The target is a DUF3617 family protein from Alphaproteobacteria, possibly a single domain of it: MFGQLRPGTWGIRERGEDRARRVCLRSERDLVQLRHRGQSCRRIVIEDNASAATIQYSCGGSGYGRTSIRRESPDLVQLRTDGFDGGAPFSFEAEGRRVGDCR

The starting design is an 86-residue minibinder: MKLPKAELRKLMKEYYDNELAPFYEEQGYDVNPSSYELFLSYLESDENFKELIKMFQNMLKYVIKRIKDEEKRAKLEEMLEVLKAQ

Predicted starting complex, target first:
Amino acid sequence: MFGQLRPGTWGIRERGEDRARRVCLRSERDLVQLRHRGQSCRRIVIEDNASAATIQYSCGGSGYGRTSIRRESPDLVQLRTDGFDGGAPFSFEAEGRRVGDCR
Amino acid sequence: MKLPKAELRKLMKEYYDNELAPFYEEQGYDVNPSSYELFLSYLESDENFKELIKMFQNMLKYVIKRIKDEEKRAKLEEMLEVLKAQ
Repeated sequence: MFGQLRPGTWGIRERGEDRARRVCLRSERDLVQLRHRGQSCRRIVIEDNASAATIQYSCGGSGYGRTSIRRESPDLVQLRTDGFDGGAPFSFEAEGRRVGDCR
Repeated sequence: MKLPKAELRKLMKEYYDNELAPFYEEQGYDVNPSSYELFLSYLESDENFKELIKMFQNMLKYVIKRIKDEEKRAKLEEMLEVLKAQ
């Protein structure tokens, strides 16, 4: 699935929000670990095919999560992520859309 | 006091179901089936058990700092001490 996504800057908009957060997509971690960005976490692939992936990740005491991503095109994904960040739960859906190059 | 893993798993599940999840729901967090399934998968895994203990300690600390009921807080503090001894 991740090899089917165009690299570059992606806008990630959480459901219910008007503004998208920008993320430079360099590896799958950049979309999988939205609440644990920049952390080197252990990952387990639950599912990964041409159009969808489900990744479980663990960042030790900083928390853990599970992210499901469905690819609609090389430039468009729908995702859901659930888990715990530091001791509080998080659960949200978001749309990711490629908006340009990283710079 | 150290506990057998099976007993410790049972205690963590009981505390999660009866104390942590209700608190999170009261605070307006969405404790949906996926988050619960993920917790259960870690609870049953030998590979992830050590990480689960650390994560559960942080969950307890989070709730302890915010819960108003003194009797419930003392109960959670006792569980936190049990986990620290593991």

The site lies mainly on the target's strands and includes Arg42 to Ile44, Gln56 to Arg66, and the stretch from Asp82 to Ser91, with Gly61, Gly86 and Gly87 in loops. Every structure and binding outcome here comes from computation, and nothing has been measured. Each design is compared with the baseline, the best sequence up to that point.

The design containing Y16H is predicted to bind about as tightly as the starting sequence. Tyr16, in binder helix 1, rests against target Phe84, which the smaller histidine only grazes. The pose shifts, and binder Asp30 gains a salt bridge to target Arg80 while Leu38 loses some packing. These changes may offset one another, and the baseline stands.

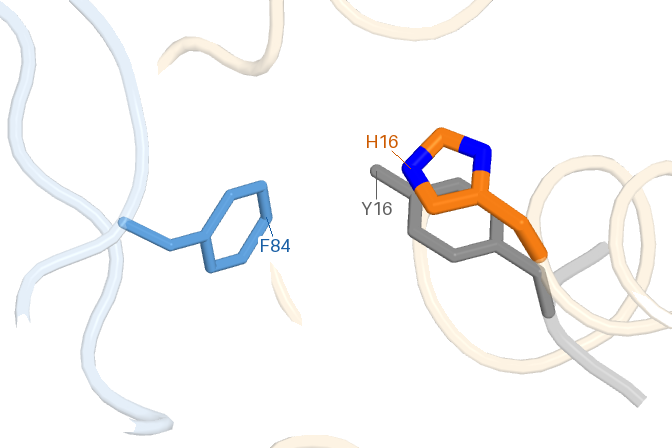
Y16H beside target Phe84, with the old side chain gray, the new one orange and target residues blue. In every panel, a dashed line is a polar contact in that particular model; the text goes by what most predictions agree on, which may be fewer bonds.

Checked in silico, M55N looks like an upgrade and becomes the baseline. Met55, in helix 3, lies against target Gly63 and Tyr64. Asparagine keeps those contacts, reaches Gly61 and hydrogen-bonds to the backbone of Gly60 and Gly63. Glycines leave the main chain accessible, which probably suits a short amide.

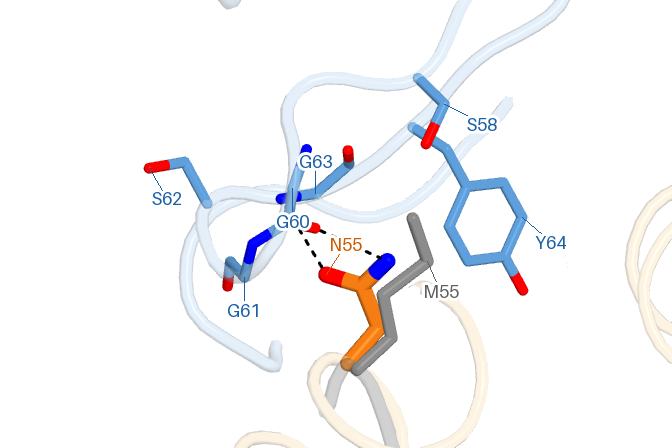
M55N with target Ser58 and Gly60 to Tyr64.

Modelling places N48F above the baseline, and it is carried forward. Asn48, in helix 3, hydrogen-bonds to target Arg42, whereas phenylalanine covers Arg42, Ile44 and Ser58. Burying the isoleucine and the arginine's hydrocarbon stem plausibly outweighs the lost bond, even though binder Asn55 gives up some of its glycine contacts.

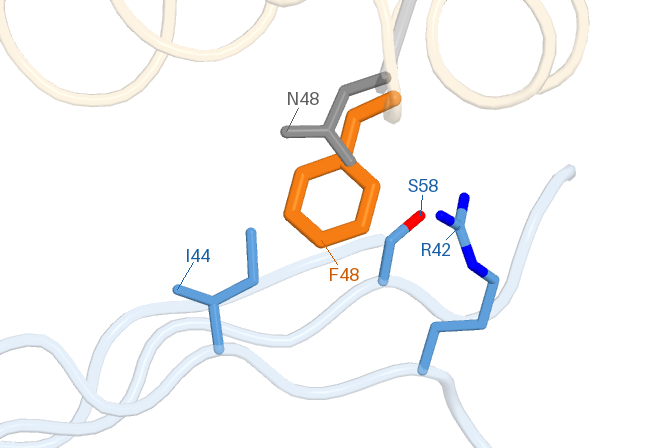
N48F with target Arg42, Ile44 and Ser58.

Y42M, in binder helix 2, strengthens predicted binding and joins the baseline. Tyr42 contacts target Gln56, Tyr57 and Tyr64 and hydrogen-bonds to the backbone of Tyr57 and Gly65. Methionine keeps only the packing against Gln56 and Tyr64, but binder Glu51 and Asn55 gain backbone bonds to target Gly60 and Gly61, respectively. The flexible side chain may let helix 3 settle more favorably.

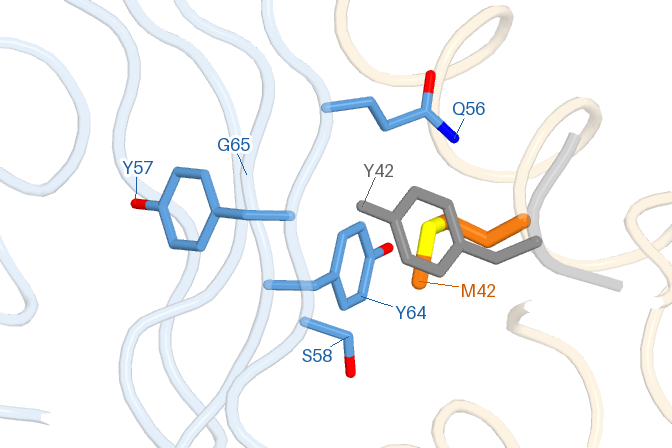
Y42M with target Gln56, Tyr57, Ser58, Tyr64 and Gly65.

For Y16A, the computed verdict is strongly unfavorable. Alanine cannot reach target Phe84 and makes no steady contact elsewhere. Binder Asp30 and Asn32 also lose hold of target Ser91, suggesting that removing the ring unsettles this end of the interface.

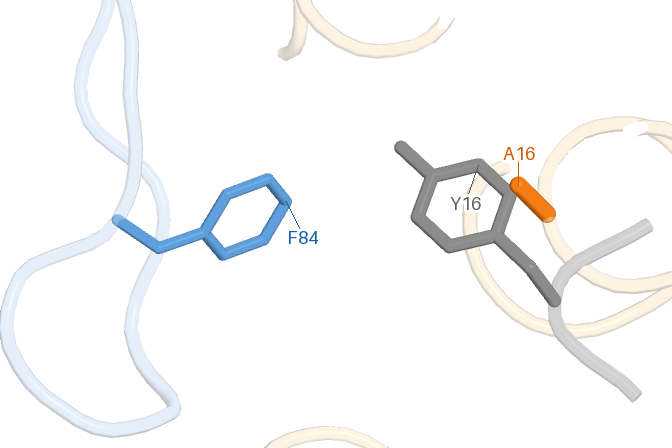
Y16A beside target Phe84.

The design containing M42T is predicted to bind far more loosely. Threonine hydrogen-bonds to target Gln56 but gives up methionine's packing against Gln56 and Tyr64, and binder Ser41 loses its own bond to Gln56. Tyrosine and methionine both reach Tyr64, so threonine is probably too short. Its branching may also suit the helix poorly.

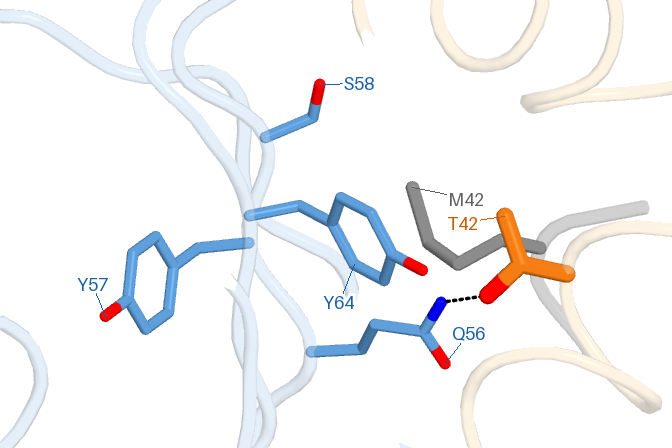
M42T with target Gln56, Tyr57, Ser58 and Tyr64.

In the model, Y62H looks like a wash and is not adopted. Tyr62, in helix 3, lies over target Gly87 and Ala88, while histidine touches only Gly87. The contact with Ala88 apparently contributes little.

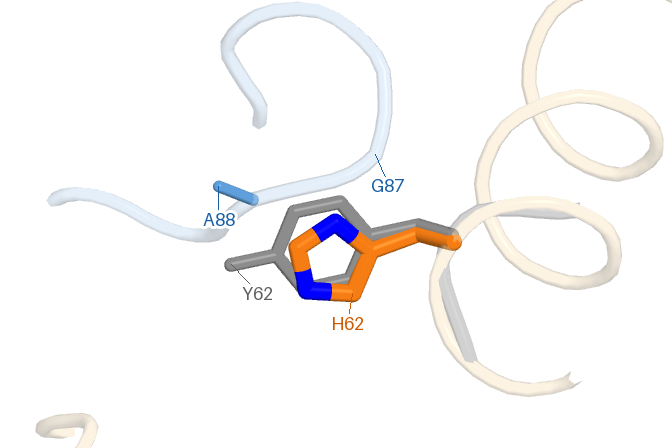
Y62H with target Gly87 and Ala88.

The prediction puts Y24V far below the baseline. Tyr24, in helix 1, presses against target Phe84 and Pro89 and hydrogen-bonds to the Gly87 backbone. Valine retains only Pro89, and binder Tyr16 loses Phe84 as well. Tyrosine's combination of a broad ring and a hydroxyl seems hard to replace with a small nonpolar group.

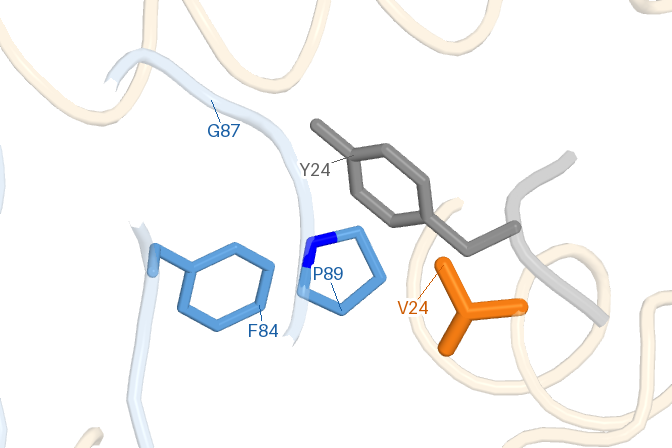
Y24V with target Phe84, Gly87 and Pro89.

F48N, which restores the original residue, weakens predicted binding. In this baseline, Phe48 spans target Arg42, Ile44 and Gln56 to Ser58. Asparagine trades all of that for a hydrogen bond to Arg42, so the advantage of the ring holds with Met42 in the binder too.

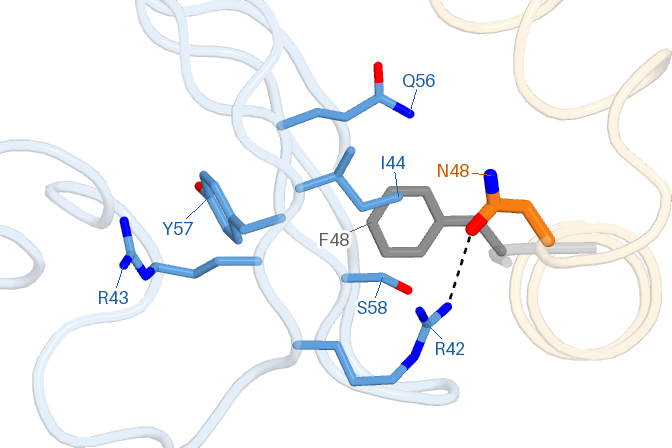
F48N with target Arg42 to Ile44 and Gln56 to Ser58.

The modelled verdict on E37P is strongly unfavorable. Glu37, in helix 2, only brushes target Arg66 in this baseline, as does proline, so direct contact does not explain the drop. Proline lacks a backbone amide hydrogen and may distort the helix. Consistent with that, binder Leu38 loses target Asp82, and the preceding loop loses Ser91.

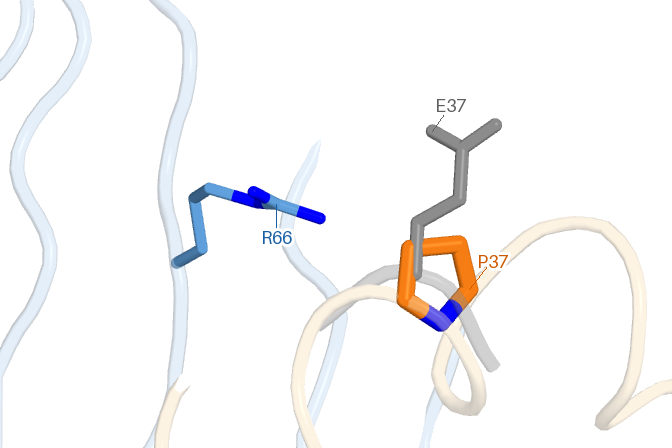
E37P beside target Arg66.

The design containing L38M is expected to bind more loosely. Leu38, in helix 2, sits among target Gln56, Tyr64, Gly65, Arg66 and Asp82, and methionine touches the same residues. Farther off, binder Tyr16 loses target Phe84 and Tyr29 moves from Ala88 toward Phe90 and Ser91. Leucine's compact shape may seat the binder better, though the local contacts do not show why.

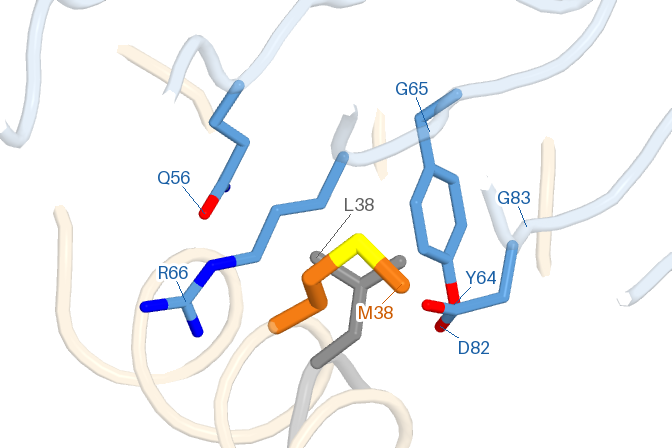
L38M with target Gln56, Tyr64 to Arg66, Asp82 and Gly83.

Checked computationally, F48L looks like a downgrade. Of the target residues that phenylalanine covers, leucine retains only Ile44. Together with the asparagine result, this suggests that the position needs the breadth of an aromatic ring as well as its nonpolar character.

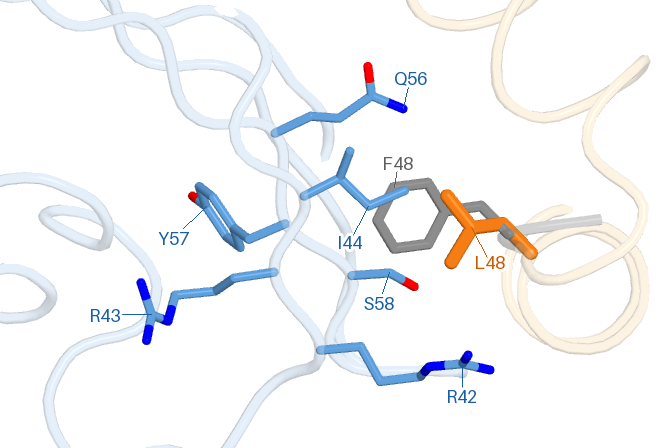
F48L with target Arg42 to Ile44 and Gln56 to Ser58.

Modelling ranks S41T below the baseline. Ser41, in helix 2, hydrogen-bonds to target Gln56, whereas threonine only skims Gln56 and Arg66. The backbone bond from binder Ser34 to Arg66 also disappears. The added methyl group may keep the hydroxyl from adopting a useful orientation.

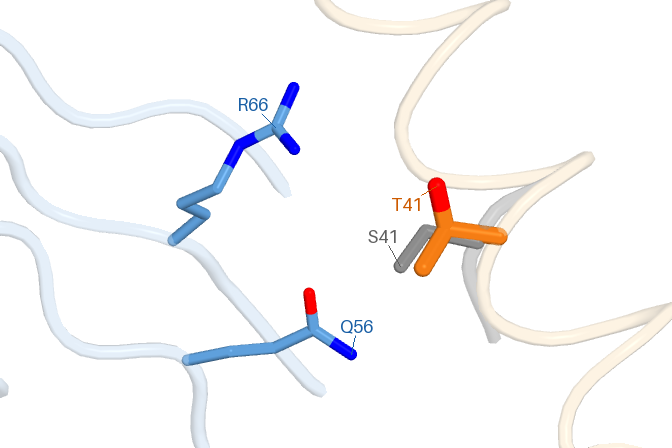
S41T with target Gln56 and Arg66.

Y16F lowers predicted affinity. Phenylalanine meets target Phe84 just as tyrosine does, although binder Asp30 loses target Ser91 and Met42 loses Gln56. Contact with Phe84 therefore cannot explain the result. Since histidine is tolerated, albeit in an earlier baseline, a ring bearing a polar group may be preferred here.

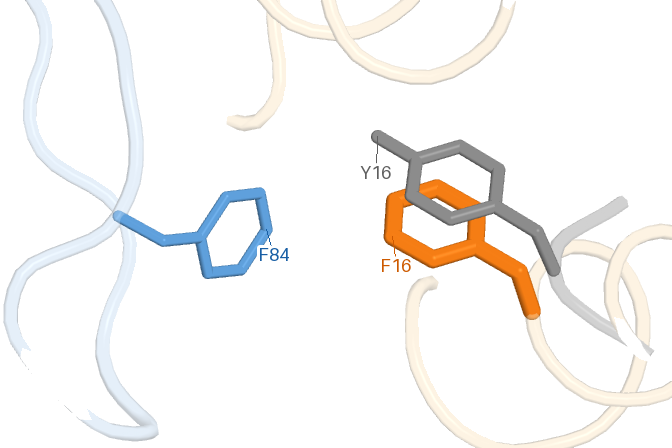
Y16F beside target Phe84.

For E47F, the computed verdict is favorable, and the design becomes the baseline. Glu47, in the loop before helix 3, holds target Arg42 through a backbone hydrogen bond. Phenylalanine keeps that bond and adds side-chain packing against Arg42 and Ile44. The likely benefit is fuller coverage of the patch that binder Phe48 already occupies.

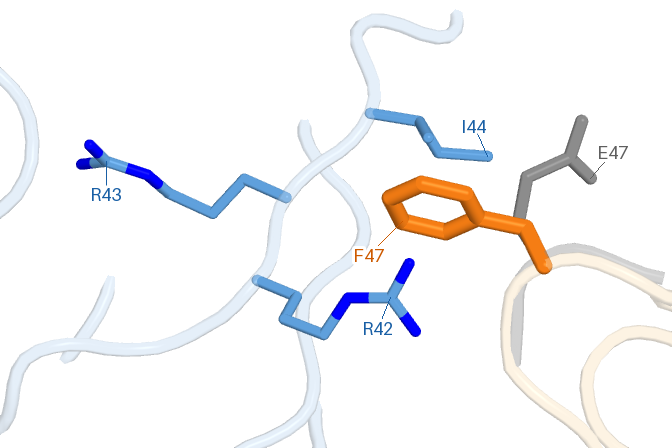
E47F with target Arg42, Arg43 and Ile44.

The design containing N55W is predicted to bind less tightly. Asn55 now hydrogen-bonds to the backbone of target Gly61 and Gly86. Tryptophan keeps the Gly86 bond and the packing on Gly63 and Tyr64, and it reaches Phe84, but it merely touches Gly61. Binder Ser34 also loses its bond to target Arg66. Like methionine, tryptophan may be too bulky to match asparagine's fit among the glycines.

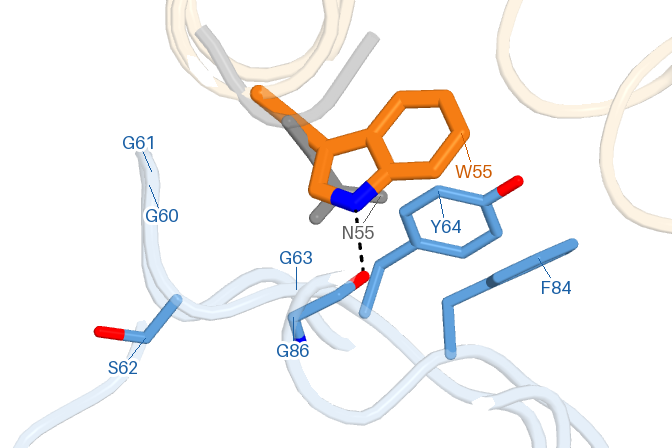
N55W with target Gly60 to Tyr64, Phe84 and Gly86.

In silico, E51D looks like an even trade, and the baseline is retained. Glu51, in helix 3, lies against target Arg42 and hydrogen-bonds to Ser58 and the Gly60 backbone. Aspartate keeps the Ser58 bond and forms a salt bridge with Arg42, but the Gly60 bond is lost, as is the contact between binder Phe48 and Arg42. The gain and losses appear to cancel.

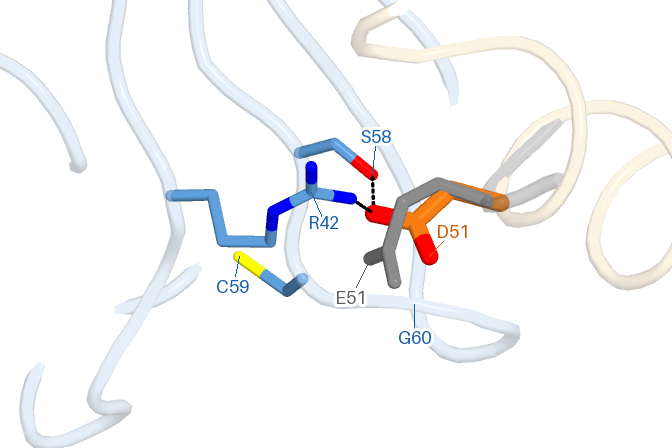
E51D with target Arg42, Ser58, Cys59 and Gly60.

The prediction leaves D30E level with the baseline, so it is not kept. Asp30, in the loop between helices 1 and 2, rests against target Ser91, which the longer glutamate hardly reaches. This contact seems to matter little on its own.

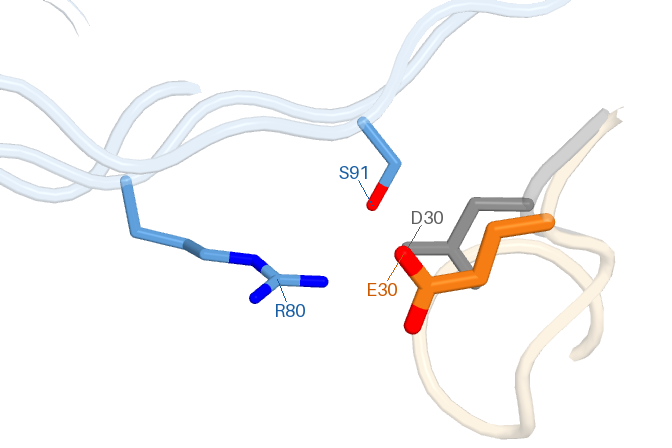
D30E with target Arg80 and Ser91.

The best design overall carries Y42M+E47F+N48F+M55N. It has a confidently modelled interface and is predicted to bind far better than the starting design: MKLPKAELRKLMKEYYDNELAPFYEEQGYDVNPSSYELFLSMLESDFFFKELIKNFQNMLKYVIKRIKDEEKRAKLEEMLEVLKAQ

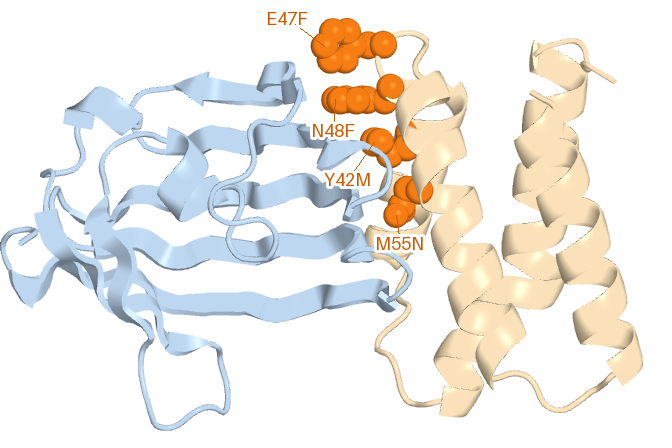
The final complex, with the target pale blue, the binder pale orange and the side chains that differ from the start as orange spheres.

The predictions favor a binder that covers this target's exposed side chains with well-fitted nonpolar groups and meets its glycine-rich turns with hydrogen bonds to the backbone. Target Arg42 and Ile44 are best served by phenylalanines at binder positions 47 and 48. Around target Gln56 and Tyr64, the preferred binder residues are a compact Leu38, a long, flexible Met42 and a small hydrogen-bonding Ser41. A short amide at position 55 suits the backbone near target Gly61 and Gly86. At target Phe84 and Pro89, binder Tyr24 supplies both a ring and a hydrogen bond to nearby Gly87, supported by Tyr16, where a polar ring seems preferred.

Positions 30, 51 and 62 tolerate the conservative mutations tried. The predictions argue against small side chains at 16, 24 and 42, smaller replacements for Phe48, bulky nonpolar residues at 55 and proline at 37 in helix 2. Even close substitutes fare worse at 38 and 41, as does phenylalanine at 16.